Designing a minibinder against a bacterial NifU homolog

A surface that mixes oily side chains with carboxylates poses two chemical problems at once: a binder must cover the nonpolar groups without stripping the charged ones of their polar partners. The site on this target, a bacterial NifU homolog involved in Fe-S cluster formation, was such a surface, with leucine, valine and phenylalanine beside aspartate and glutamate. All structures and binding outcomes here were computed predictions, not measurements.

Target sequence: MALSDDEFEALVQQLQQNSFSDARDAYGDKGFERWRNPRYHEPLAEPDGSSFLRGSCGDSIGISLTFRDNRVKQAAYRTDGCASSTLCGSFTAELAVGKTPEELFALTADDVLDAIGRFPREDRHCATLAIKALQHAVQEYQLHRGMPSNNTVPPLRTKQ

Starting binder, 75 residues: NSPKYYLNMGNKKSLRRYAKILLRFLEEAGDTSEEAVREQAERVIRRFRSSGFLSEEAIERKINKLYREVLKLLQ

Computed backbone of the complex, before any changes:
Amino acid sequence: MALSDDEFEALVQQLQQNSFSDARDAYGDKGFERWRNPRYHEPLAEPDGSSFLRGSCGDSIGISLTFRDNRVKQAAYRTDGCASSTLCGSFTAELAVGKTPEELFALTADDVLDAIGRFPREDRHCATLAIKALQHAVQEYQLHRGMPSNNTVPPLRTKQ
Amino acid sequence: NSPKYYLNMGNKKSLRRYAKILLRFLEEAGDTSEEAVREQAERVIRRFRSSGFLSEEAIERKINKLYREVLKLLQ
């Protein structure tokens, strides 16, 4: 390799000198703290609905939900993407808590971005992906109840 | 130890700064070939990604972005 391991580690250290300020500039204080300390990343043992969607960008976001009295009791996210996908997953899960399926289907990508605050324009598609993942998780929950109740019903087709 | 830090790839000033730093290290090592630039750009991007499920397409886009920025400085 053109750089030795020692030379590469020195490069990494120099890049890191501005890493926190760069992230804070990109996401603002609220988003930066959430990225450092993600909330809603704990897996749910028995979700009532879950999803894992891959976007055209190659990033994936999943949402898992439990419900009590037809309201979200617990929410969790998963991602294999970057910091932007982590933020969108975490804040989408946060927004979901306490909501009914009707309220969940009314949530938009803009609601997620507003909750985060500052967010890189090139990464805004992650919010759309997170909302779609939420909607798919809600649809799975409704199939277990036998009652779809939103304005749109993207199918999760199960074959057998 | 893989850092859980961020490269602000969408900010032009930051991207140019990262490229200048990488180029400086390659100049000091005596190898600024396009192959070396791409090799080390990939190494940087993979180091600054902490997700175990990071998509290869997302990684490739960021590698190309850093790689092309270094090549601009070399001209």

Each variant was made from the best design so far and compared with it. Mutations always refer to the binder.

The first variant carried Met9Phe, in the loop before helix 1, where methionine had only grazed target Glu122. The predicted outcome for binding was an improvement, and the mutation was kept. Phenylalanine itself merely brushed target Cys82, but its neighbours gained contacts: binder Tyr5 and Leu7 packed against target Val12 and Leu15, respectively, and the backbone of binder Tyr6 hydrogen-bonded to target Gln16. The ring may have helped indirectly, by settling the loop against the target.

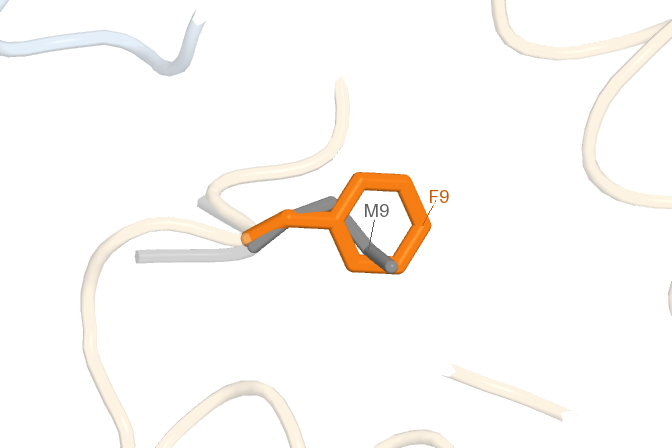
Met9Phe, with the old side chain (gray) overlaid on the pose of the new (orange); target residues, blue in other close-ups, are too distant to appear. The close-ups each come from a single predicted structure, whose polar contacts are dashed; the text counts only contacts that most of the models share.

Phe48Trp/Leu54Met altered a helix 2 ring that lay against target Val12, Leu15 and Gln16, and a loop leucine resting on target Asp80. The predicted binding outlook was likely neutral, so the Met9Phe design stayed. Neither replacement held a steady contact, suggesting that the rest of the interface could make up for the lost packing.

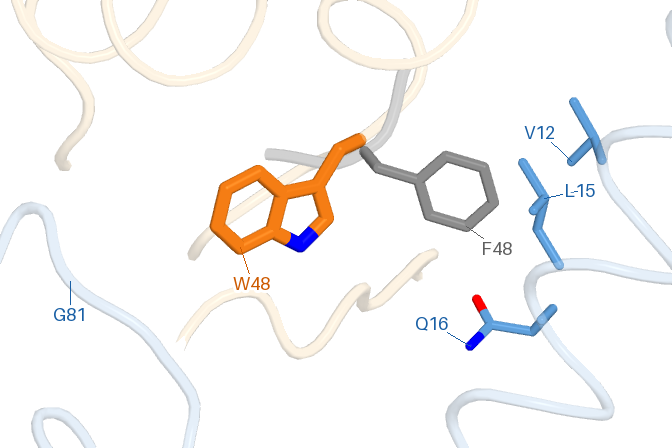
Phe48Trp with target Val12, Leu15, Gln16 and Gly81.

Asn8Ile/Phe48Trp paired the same tryptophan with a change to a loop asparagine that touched target Ala83. This variant was expected to keep the affinity of the best design so far, and was set aside. Isoleucine only skimmed target Ser19 and Trp35, tryptophan again found no stable partner, and hydrogen bonds to target Gln16 and Asp80 disappeared. Extra nonpolar bulk apparently offered little without a surface to fit against.

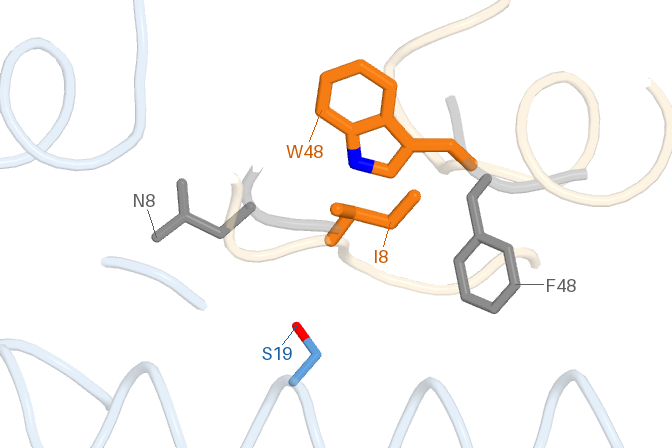
Asn8Ile/Phe48Trp with target Ser19, the old binder overlaid on the new pose.

Tyr5Glu/Phe25Tyr changed a loop tyrosine lying on target Val12 and Gln16, and a helix 1 phenylalanine covering target Leu3, Ala10 and Leu11. Per the model, recognition of the target was probably left intact, and neither mutation was kept. Binder Tyr25 preserved the ring packing and hydrogen-bonded to target Gln14 and the Ala10 backbone. However, binder Glu5 made only glancing contact, and binder Arg24 lost its own bond to Gln14. Gains and losses may have cancelled.

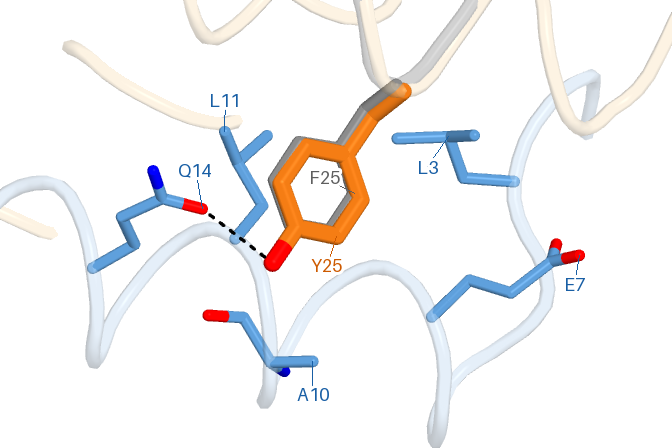
Phe25Tyr with target Leu3, Glu7, Ala10, Leu11 and Gln14.

Ile21Leu/Phe48Tyr replaced a helix 1 isoleucine touching target Gln14, Leu15 and Asn18, along with the ring over target Val12, Leu15 and Gln16. Under these mutations, predicted binding was essentially unaffected, and they were dropped. Leucine reached target Leu11 in place of Asn18, while tyrosine exchanged packing for a hydrogen bond to the Val12 backbone. These conservative swaps seemed to trade contacts of similar worth.

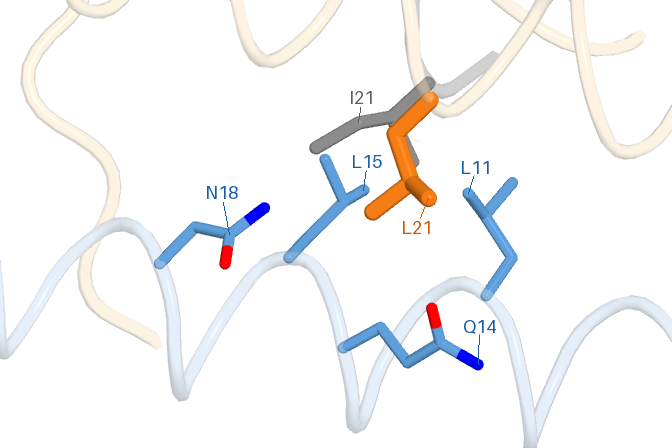
Ile21Leu with target Leu11, Gln14, Leu15 and Asn18.

Arg43Lys/Arg47Lys shortened two basic side chains on helix 2. Arg43 had touched target Met1 and Phe8, bonded to the Leu3 backbone and formed a salt bridge with Asp5; Arg47 had covered target Phe8 and Val12 and paired with Glu9. The computed outcome was no real change in binding, and the arginines stayed. Both lysines still lay against Phe8, but neither kept its salt bridge. Those ion pairs may have been worth little, or new contacts from binder Tyr6 and Asn8 may have compensated.

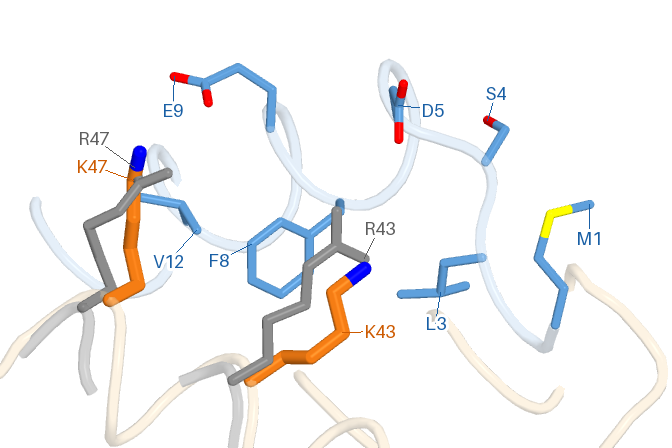
Arg43Lys/Arg47Lys with target residues including Met1, Leu3, Asp5, Phe8, Glu9 and Val12.

Glu39Gln removed the charge from a helix 2 residue that touched target Met1 and hydrogen-bonded to the Ala2 backbone. The modelled effect on binding was likely neutral, and glutamate was retained. Glutamine reproduced those contacts, which suggested that they did not depend on a negative charge.

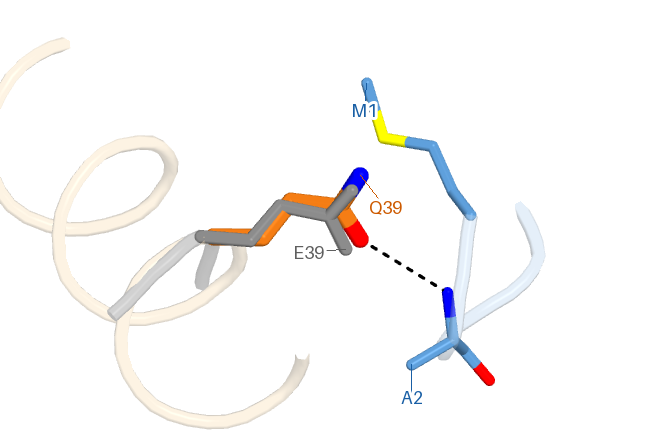
Glu39Gln with target Met1 and Ala2.

Arg17Gln/Arg43Pro replaced a helix 1 arginine that touched target Asn18 and paired with Asp22, and the helix 2 arginine spanning target Met1, Leu3, Asp5 and Phe8. The variant was predicted to lose a great deal of affinity and was rejected. It could not be placed reliably on the target, so its contacts were unknown. Proline lacks the backbone amide hydrogen that a helix needs, and since lysine had been tolerated here, a disrupted helix 2 was a plausible cause. Losing the salt bridge to Asp22 may also have mattered.

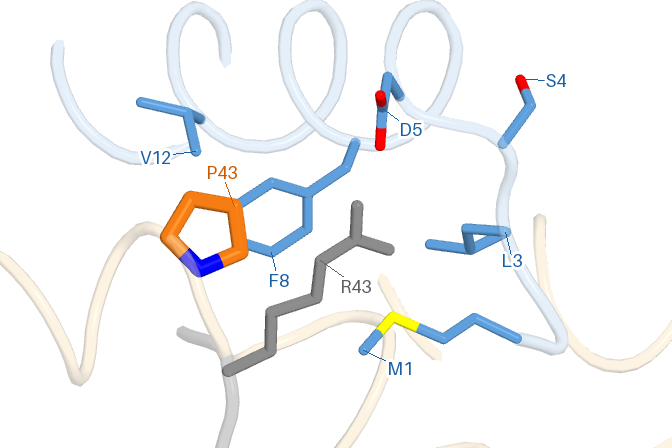
Arg43Pro laid onto the earlier design's pose, with target residues including Met1, Leu3, Asp5 and Phe8.

Tyr18Lys/Ser50Glu changed a helix 1 tyrosine lying against target Leu15 and Ser19, and a helix 2 serine that scarcely reached target Thr79. Per the model, the pair probably enhanced recognition, and it joined Met9Phe in the best design so far. Lysine kept the packing, hydrogen-bonded to target Asn18 and Ser19, and formed a salt bridge with Asp22, while binder Glu50 had no lasting contact. Lysine suits such a boundary, since its hydrocarbon stem can cover a leucine while its charged tip reaches polar groups. It was the likelier contributor, though the two mutations were never separated.

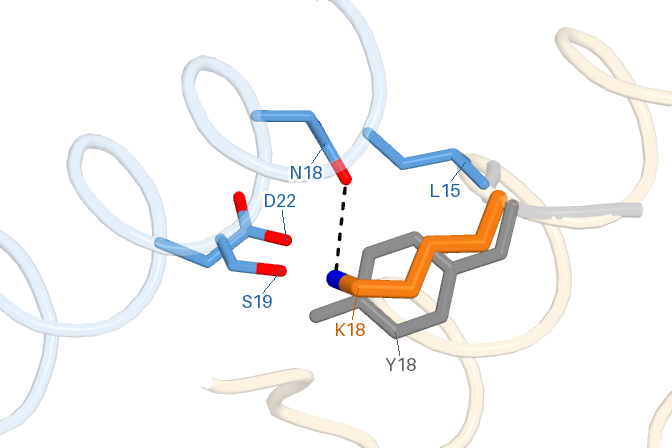
Tyr18Lys with target Leu15, Asn18, Ser19 and Asp22.

Ser2Pro/Phe53Glu altered two loop residues, a serine with no regular target partner and a phenylalanine resting on target His41. Predicted binding was about the same, and the variant was not adopted. Proline also stayed clear of the target, and glutamate only brushed His41, implying that the aromatic contact had contributed little.

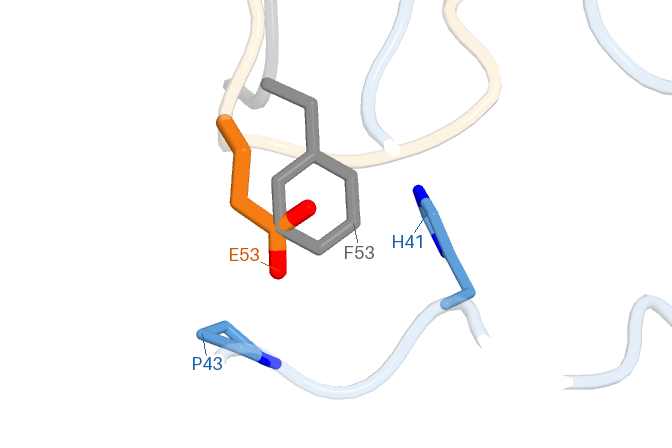
Phe53Glu, from the Ser2Pro/Phe53Glu variant, with target His41 and Pro43.

Phe53Glu was then made alone, again removing the ring from target His41. The predicted outcome was no change in binding, and the best design so far stood. This time glutamate hydrogen-bonded to His41, perhaps an even exchange for the ring's packing.

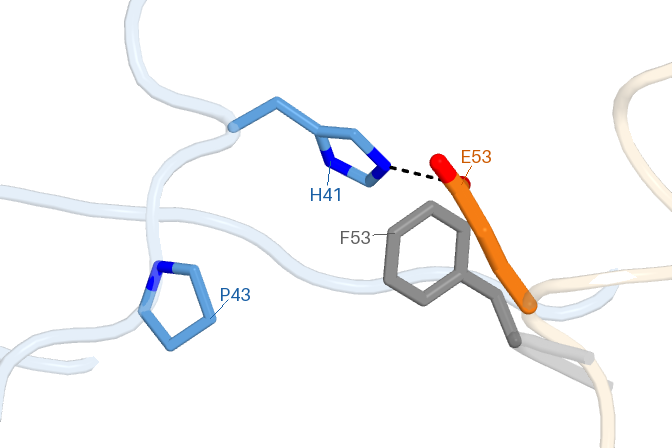
Phe53Glu alone, with target His41 and Pro43.

Tyr5His/Phe53Glu combined that mutation with a change to the loop tyrosine on target Val12. The computed binding outlook was likely neutral, and the pair was left behind. Histidine grazed target Gln16, glutamate lightly touched target His41, Arg78 and Thr79, and binder Ser51 gained a hydrogen bond to the Thr79 backbone. As with Tyr5Glu, the tyrosine's packing appeared dispensable.

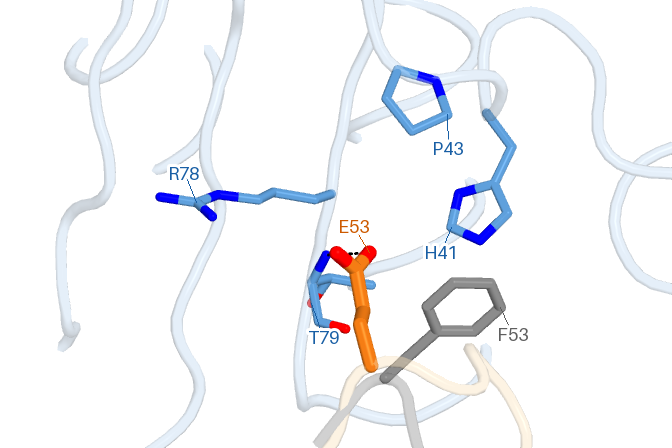
Phe53Glu, from the Tyr5His/Phe53Glu variant, with target His41, Pro43, Arg78 and Thr79.

Ser2Pro/Ser14Ile replaced the unengaged loop serine and a helix 1 serine that hydrogen-bonded to target Asp22. The variant was expected to hold about the same affinity and was not carried forward. Isoleucine leaned against Asp22 without a hydrogen bond, while binder Asn11 gained one to target Glu122, possibly offsetting the loss.

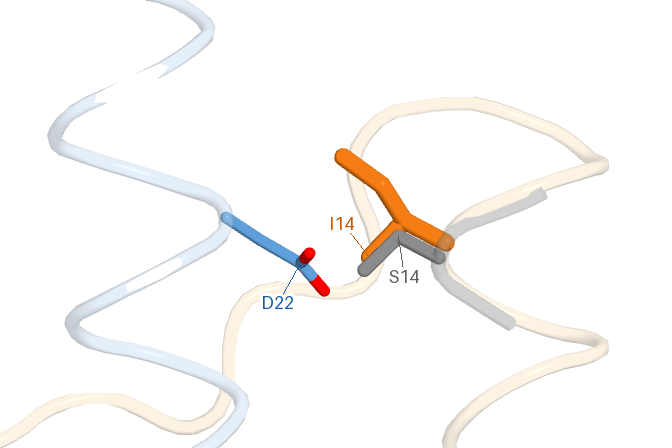
Ser14Ile with target Asp22.

Leu7Glu/Leu54Asn made two loop leucines polar. The first had lightly touched target Leu15, Ser19 and Trp35, and the second had rested on target Asp80. In the model, this probably impaired recognition severely, and the leucines stayed. Neither new residue held a contact, binder Lys18 lost its packing against Ser19, and binder Arg61 lost its salt bridge with Asp80. Methionine at position 54 had also lost contact without a penalty, so that loss alone seemed an insufficient explanation. A charge near the target's nonpolar groups, or poorer support for either loop, could have been responsible.

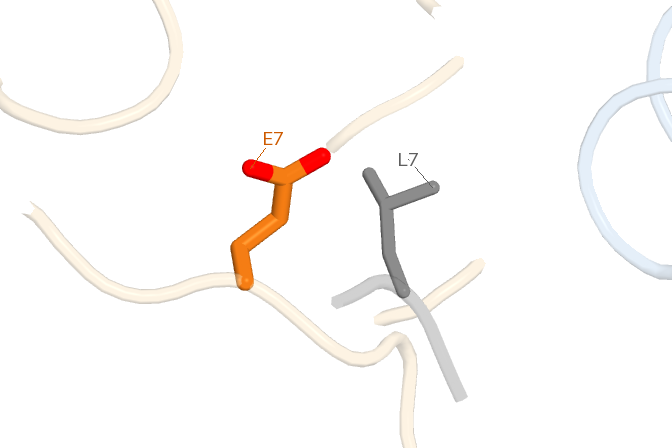
Leu7Glu, with the old binder overlaid on the new pose and no target residue near enough to draw.

Ser14Glu/Glu39Lys changed the serine bonded to target Asp22 and the glutamate contacting target Met1 and Ala2. Under this pair, modelled binding was largely unaffected, and neither mutation was kept. Binder Glu14 put a like charge beside Asp22, and Lys39 lost steady contact with the target. New contacts from binder Asn8 to the target Ala83 backbone and from binder Lys18 to target Asn18 may have compensated, but the contacts did not fully explain the tolerance.

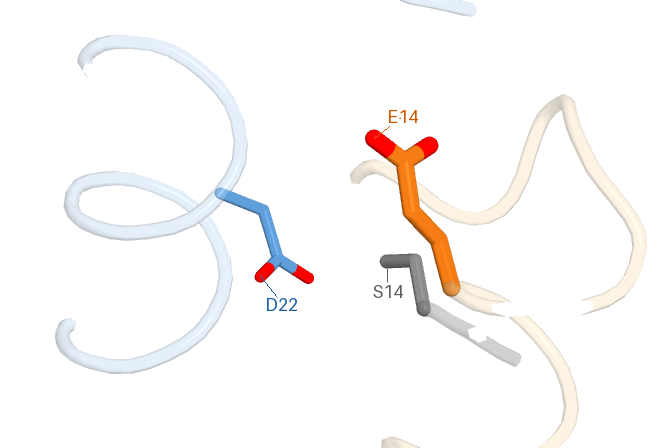
Ser14Glu with target Asp22.

Gln40Val replaced a helix 2 glutamine that lay against target Leu3. The computed result was no change in binding, so glutamine remained. Valine covered the same leucine, while binder Asp31 lost touch with target Ala2. The nonpolar part of glutamine had probably been doing this job adequately.

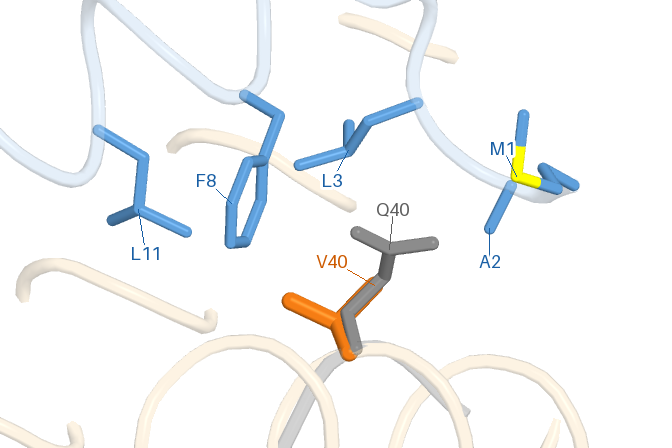
Gln40Val with target Met1, Ala2, Leu3, Phe8 and Leu11.

Arg49Ala/Phe53Glu removed a helix 2 arginine with no steady target partner, together with the ring on target His41. The variant was predicted to gain affinity, and both mutations were kept. Neither new residue held a contact, although binder Tyr6 now packed against target Phe20 and binder Lys18 against target Asn18. Because Phe53Glu alone had been neutral, the gain pointed to Arg49Ala, by itself or in combination. Direct contacts did not explain it; alanine's preference for helices was one possible reason.

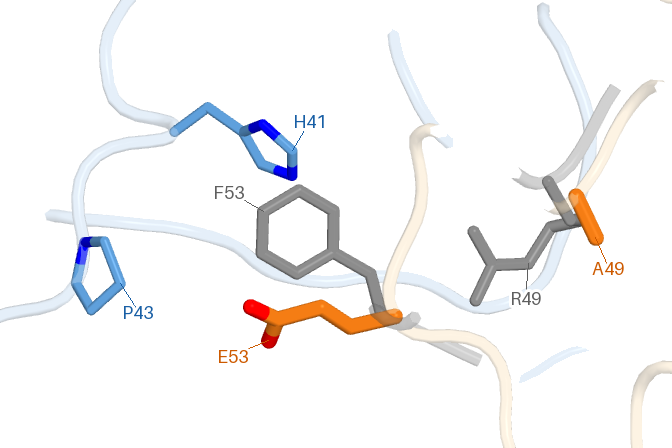
Arg49Ala/Phe53Glu with target His41 and Pro43.

That variant was the best design overall. It carried Met9Phe/Tyr18Lys/Arg49Ala/Ser50Glu/Phe53Glu, had a confidently modelled interface, and was predicted to bind far better than the starting design.

Final sequence: NSPKYYLNFGNKKSLRRKAKILLRFLEEAGDTSEEAVREQAERVIRRFAESGELSEEAIERKINKLYREVLKLLQ

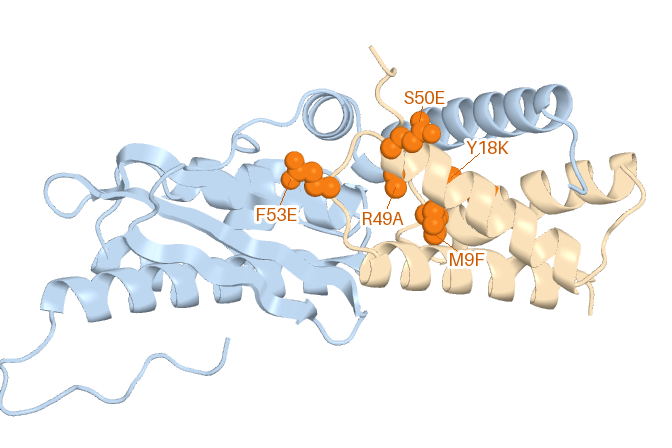
The final complex, with the target pale blue, the binder pale orange and side chains that differ from the start as orange spheres.

The predictions favored a binder that covered the target's N-terminal nonpolar face, from Leu3 through Phe8, Leu11 and Val12 to Leu15, with aliphatic or aromatic side chains at binder positions 21, 25, 26, 44 and 48. Binder Arg43 and Arg47 bordered this patch and reached target Asp5 and Glu9, though lysines served about equally. Where the patch met target Asn18, Ser19 and Asp22, the favored design placed a long, positive side chain, binder Lys18, beside Arg17. Binder Tyr6 set an aromatic ring against target Phe20 and Trp35, and the basic Arg61 and Lys62 of helix 3 engaged the target loop around Asp80.

Away from the main contacts, the predictions favored phenylalanine at binder position 9 and alanine at 49 alongside glutamate at 53. A larger ring at 48 and conservative swaps within the interface brought no expected gain. The changes to avoid, each seen only as a pair, were a proline within helix 2 together with loss of binder Arg17, and charged or polar replacements for the loop leucines at binder positions 7 and 54.